Side-chain changes in a minibinder against a CIA30 domain protein

The target is an NADH:ubiquinone oxidoreductase intermediate-associated protein 30 (CIA30) domain-containing protein from Pseudomonadota.

Target sequence: MWTKALILTATQTLLLGGVMATAEPFETFETAPETRWSYVADTVMGGVSTGNVQFIREGQTTFARLEGTVSTENNGGFIQFRRALPDAADADAQGLRLRVRGNGQTYFVHLRTTGTRLPWQYYQARFETSGEWREIRIPFAAFERSGRLLRKTVRSEALTSVGIVAYGRDHSAQVDVSEIAFY

Starting binder sequence: DREKEILKGMGEVIEEAKDADEEKARELIKKFLEEIGFYSEDIEEDAYEAFSEFFGFARRRRR

Structure prediction before any mutation:
């Protein structure tokens, strides 16, 4: 009995160490992602950025590709795609897990909450890309509020939308996202 | 839809305010907020900062 318990404890420790981040993704882009995601560019406010979002299947991987040319001319400087979160995260969720790749540029996640009522209100965190698929984890504590009227930190149970944004400078954007989950 | 209309209105305010003094810019922002149903006195400073810095961040932070 004790020998079996010791073996199980060691095995369980190794398995638990390998399974610590097991949250199911809420987005895999497998089923009709165009009905959930909207592309928005600064052209809605008079900017001149160009781009699109495409939903692509390559083998067993489905993903979104945001690509275009970001220009800061005419009070612009962004292209993005975003979706609603009809079910917010559990209160004990610690952050977002994403699988991403891209062209080596820096991109951003925007989060909105029940407290972000105006278009300039959001929480932002950045992430880097490379040509290889990578899992990244962004704790909610790493998100920065856009203005002083917002709570300093994101409340996971209050989340209402998530967006992937190419922003803030003139650059060529290309970023792919295959999974988004809470952790 | 409504978000895109609000963003369009925001862009129009920024374009008109870029050549205005601060008092006129604040007036334009206030009228816009009243039009979209979000004006209250406690958000005036946050709104002014956002309009001054949201696109200004894009231009000023990348100089």

All structures and outcomes here are computed predictions, not measurements.

The first variant makes two binder changes, I6->M in helix 1 and L33->Y in helix 2. I6 rests against target P119, and L33 against target W120. The binder bearing both is predicted to engage the target less tightly than the starting design, which remains the baseline. No reliable bound arrangement emerges, so the contacts offer no explanation, and neither change can be singled out.

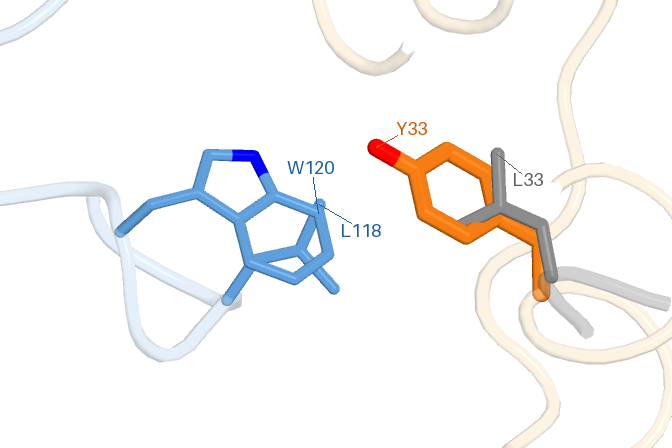
L33->Y near target L118 and W120, with the old side chain gray, the new one orange and target residues blue. These views use one predicted model apiece and draw its polar contacts as dashes; only those that persist from model to model count as bonds in the text.

Next is L7->M in helix 1, where the leucine touches target V44 and M45. Provided this change is present, the binder's hold is expected to tighten greatly. The methionine keeps V44 and reaches target V40, F78 and P119, while binder M10 moves from P119 to M45. Binder F32 also gains contact with target W120, and D42 with target L149. A longer, flexible side chain probably fills this hydrophobic patch better than branched leucine. This variant becomes the baseline.

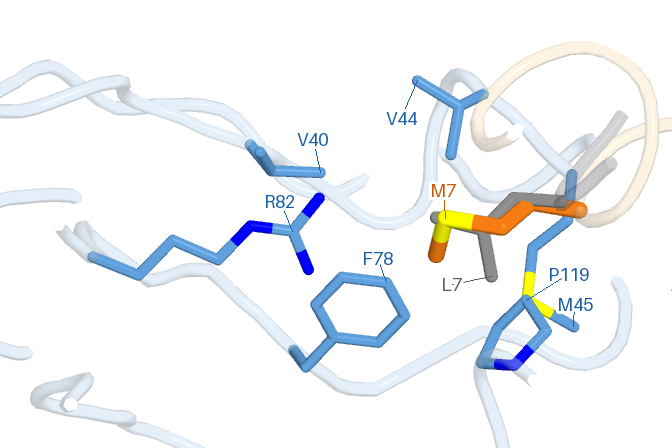
L7->M with target V40, V44, M45, F78, R82 and P119.

M7->L is then paired with D46->E in helix 3. M7 lies among target V40, V44, F78 and P119, while D46 hydrogen-bonds to target W120 and Q121 and touches L149. In this variant, the modelled interaction is greatly weakened. E46 retains the hydrogen bonds, but L7 reaches neither V40 nor F78. Losing methionine's reach is a plausible cause, though the glutamate may contribute. The baseline keeps M7 and D46.

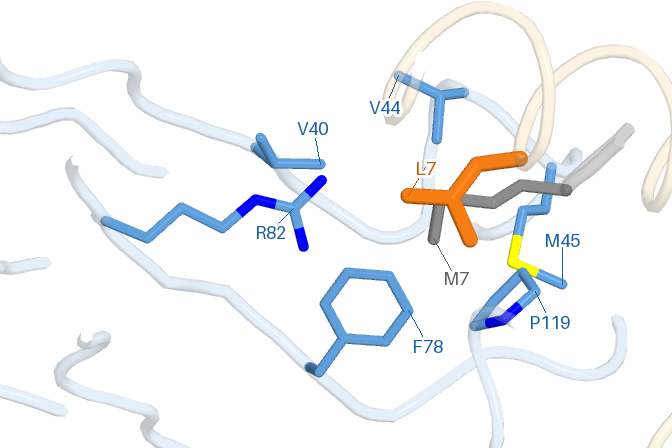
M7->L with target V40, V44, M45, F78, R82 and P119.

The next pair is K18->H in helix 1 and D46->I. K18 only grazes target N75, and D46 makes its hydrogen bonds to W120 and Q121. The binder bearing these changes is predicted to engage the target less tightly than the baseline does. Its position shifts, and H18 has no stable partner. I46 keeps a backbone hydrogen bond to W120 but loses Q121. Removing the carboxylate may matter, although the two changes are not separated, and neither is kept.

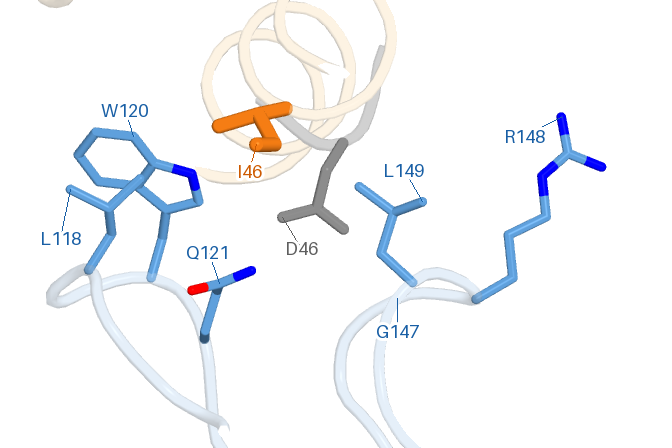
D46->I with target L118, W120, Q121, G147, R148 and L149.

K8->R in helix 1 comes with I36->A in helix 2. The backbone of K8 hydrogen-bonds to that of target V44, and I36 brushes target L118. With both changes present, the computed hold loosens. R8 keeps the backbone bond, but A36 has no lasting target contact, and nearby binder F38 loses target R117. The small alanine may leave that loop less supported, though the arginine cannot be excluded. The baseline stands.

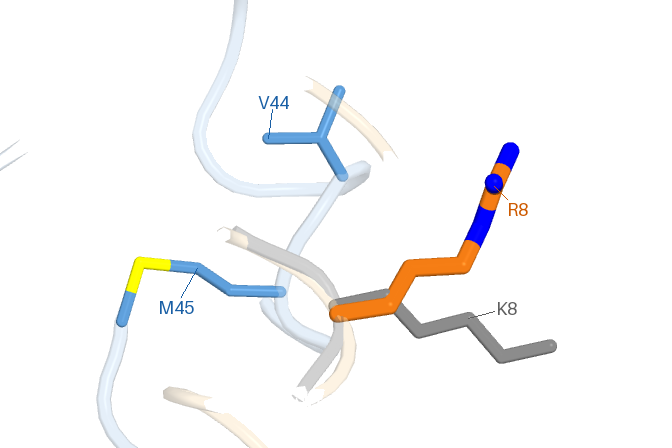
K8->R beside target V44 and M45.

F51->Y adds a hydroxyl to a helix 3 ring that lies against target W120. In this variant, the predicted interaction is much weaker. Y51 makes no steady contact with the target, and binder F32 loses W120 as well. The polar hydroxyl probably fits poorly in the hydrophobic cluster around the tryptophan. F51 stays.

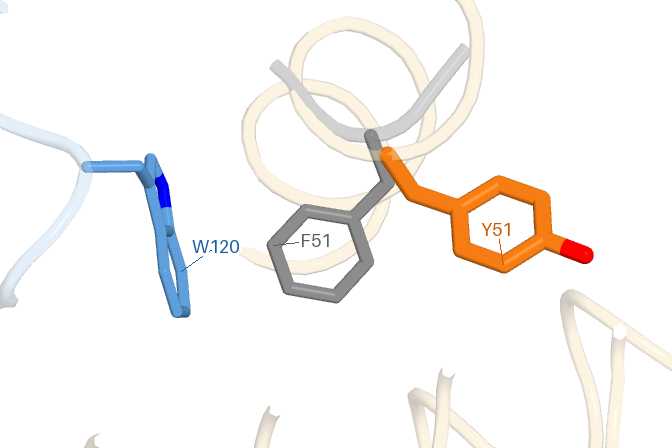
F51->Y beside target W120.

F54->Q alters a helix 3 residue that leans on target N75. The binder bearing it is expected to engage the target far less tightly than the baseline does. The bound position is uncertain, so new contacts cannot be read. Flexible, polar glutamine may be unable to replace the ring's broad surface, either against N75 or within the binder. F54 is retained.

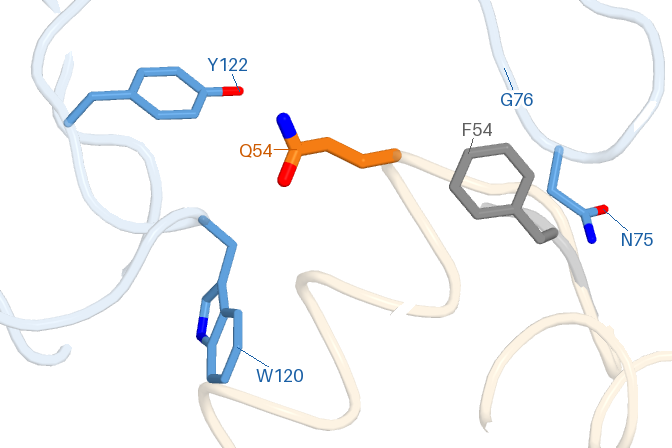
F54->Q laid onto the baseline's pose, with target N75, G76, W120 and Y122.

I6->F puts an aromatic ring where isoleucine meets target P119. With it present, the modelled hold loosens sharply. F6 touches both P119 and W120, but binder M7 loses P119, M10 loses W120, and E15 loses a hydrogen bond to target N75. The ring seems to win its contacts by crowding out its neighbours. The baseline keeps I6.

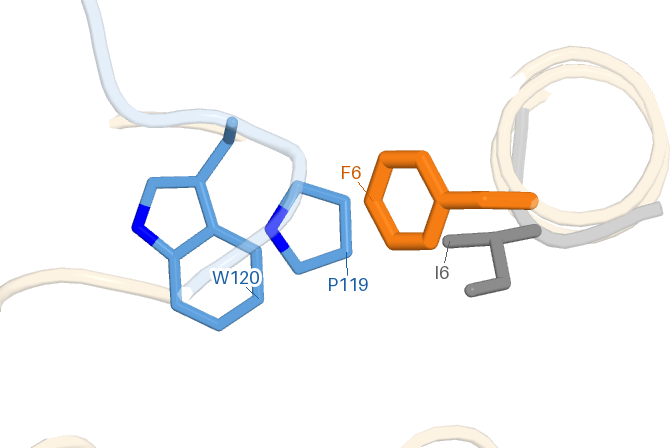
I6->F with target P119 and W120.

F32->Y in helix 2 is combined with D42->F in helix 3. F32 touches target W120, and D42 touches target L149. In this variant, the predicted interaction is essentially preserved. Y32 still meets W120, while F42 only skims L149. Position 32 appears to have room for a hydroxyl that position 51 does not accept, although the paired changes could offset each other. Neither is carried forward.

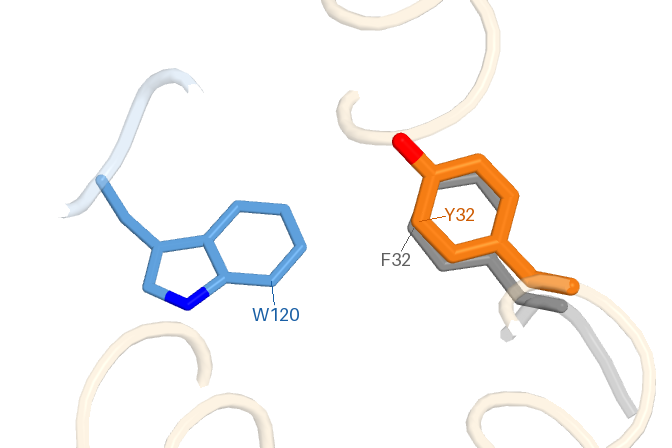
F32->Y beside target W120.

K18->L replaces the lysine that grazes target N75. The binder bearing this change is predicted to engage the target far less tightly than the baseline does. It has no dependable bound arrangement, and the lysine's marginal contact does not explain so large an effect. K18 stays.

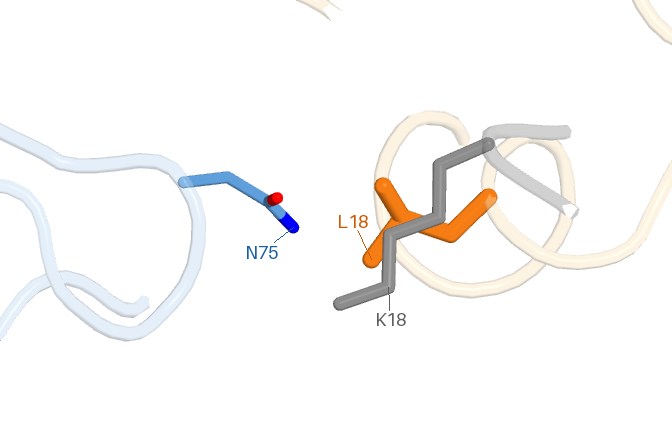
K18->L laid onto the baseline's pose, beside target N75.

E15->D shortens the helix 1 side chain that hydrogen-bonds to target N75. Provided aspartate is present, the hold is expected to stay about the same. D15 gives up the hydrogen bond and scarcely reaches N75. That bond probably contributes little, perhaps because water can satisfy the same polar groups. The baseline is unchanged.

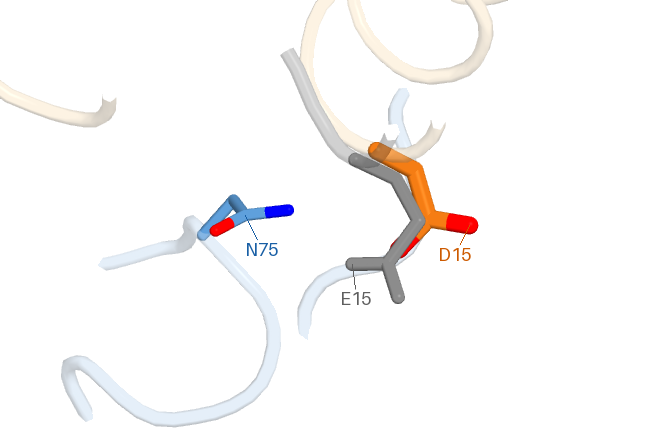
E15->D beside target N75.

D42->S changes the aspartate that rests on target L149. In this variant, the computed interaction is greatly weakened. S42 has only slight contact with L149, while binder M7 gains target M45 and M10 gains P119. The contacts do not explain the result, since F42 also largely lost L149 in a variant with no clear penalty. D42 is retained.

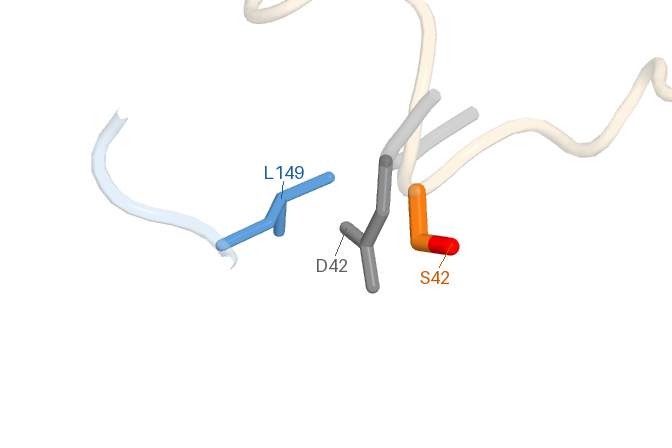
D42->S beside target L149.

A47->I and E49->Y both fall in helix 3. A47 sits against target W120, and E49 forms a salt bridge with target R148. The binder bearing both is predicted to engage the target far less tightly than the baseline does. No trustworthy bound position is found. Isoleucine could crowd the tryptophan, and tyrosine removes the charge facing R148, so either or both may be responsible. Neither is kept.

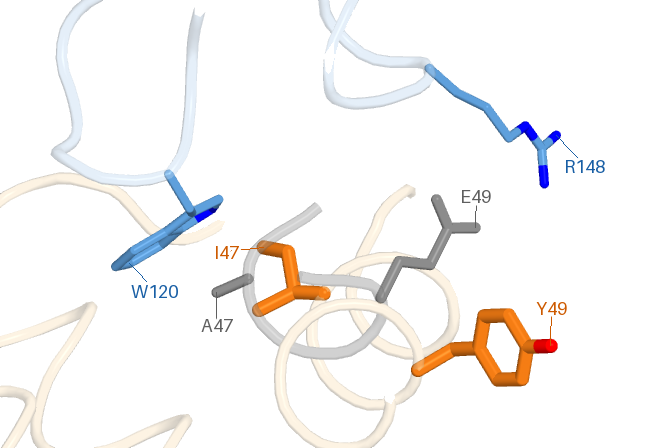
A47->I and E49->Y with target W120 and R148.

M7->N places a small amide where methionine meets target V40, V44, F78 and P119. With this change present, the modelled hold loosens greatly. The complex is too uncertain to assign contacts. Asparagine is both shorter and more polar, which fits the inference that this patch favors a long nonpolar side chain. M7 stays.

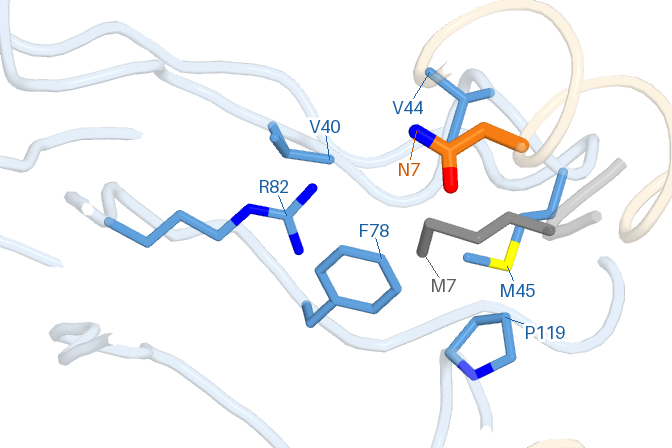
M7->N with target V40, V44, M45, F78, R82 and P119.

E49->H alters the salt-bridge partner of target R148, this time alone. In this variant, the predicted interaction is weakened. H49 finds no consistent target contact, although binder M10 gains P119. Histidine carries no negative charge to pair with arginine, so the lost salt bridge is the likely cost. The baseline keeps E49.

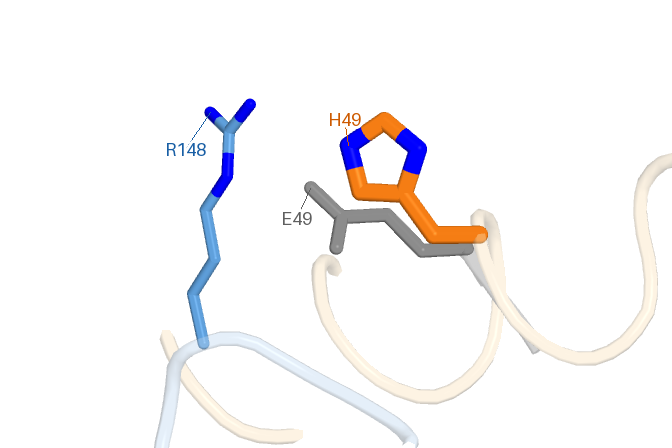
E49->H beside target R148.

K31->E in helix 2 comes with F38->E in the following loop. K31 has no regular target contact, while F38 lies against target R117 and L118. The binder bearing both is predicted to engage the target more tightly than the baseline does. E38 forms a salt bridge with R117 and still touches L118, E31 stays clear of the target, and binder M10 gains P119. The new charge pair is a plausible reason, but no variant separates it from K31->E. Both changes enter the baseline.

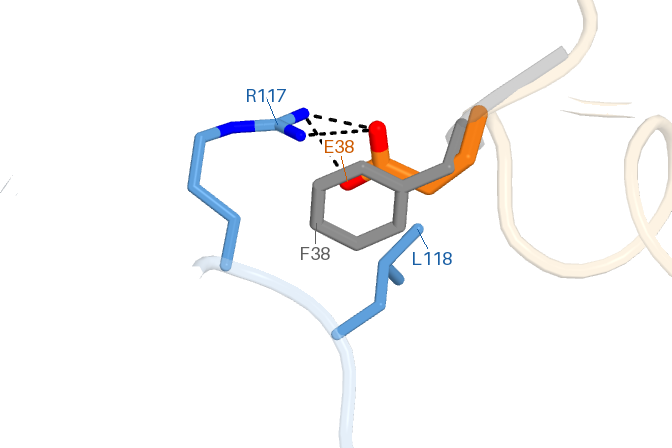
F38->E with target R117 and L118.

D42->E lengthens the acidic side chain beside target L149. Provided glutamate is present, the hold is expected to remain much as it is. E42 makes only glancing contact with L149, again suggesting that close packing there is dispensable. It leaves the serine result unexplained, and D42 stays.

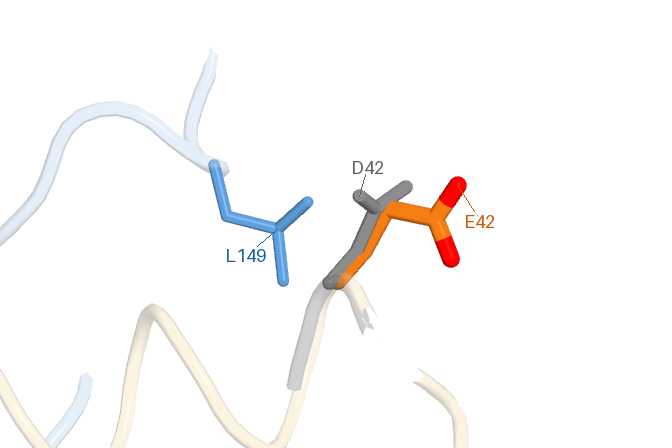
D42->E beside target L149.

The best design overall carries L7->M, K31->E and F38->E. Its interface is modelled with confidence, and it is predicted to bind far more tightly than the starting design.

Final binder sequence: DREKEIMKGMGEVIEEAKDADEEKARELIKEFLEEIGEYSEDIEEDAYEAFSEFFGFARRRRR

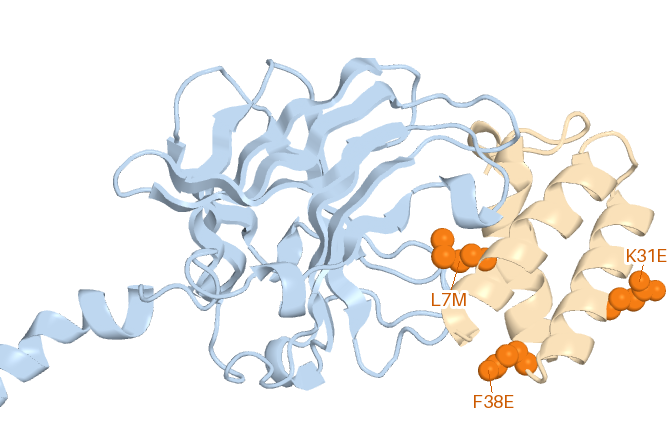
The whole final complex, with the target pale blue, the binder pale orange and side chains that differ from the start as orange spheres.

The predictions favor a binder that fills the target's hydrophobic patch at V44, F78 and P119 and surrounds W120. Binder position 7 does best with long, flexible methionine rather than leucine or asparagine, and neighbouring position 6 prefers isoleucine to a bulky ring. Around W120, the favored design keeps nonpolar M10, F32, L33, A47, A50 and F51. Tyrosine appears tolerable at 32 but is best avoided at 51, and F54 is preferred to glutamine against target N75.

Around this nonpolar centre, the predictions favor acidic side chains facing the target's arginines: E49 with R148, E38 with R117 (introduced together with E31), and the untested E3 with R82. D46 hydrogen-bonds to target W120 and Q121, though it is never changed alone. The E15 hydrogen bond appears optional. Leucine at 18 and serine at 42 are both disfavored, for reasons the modelled contacts do not reveal.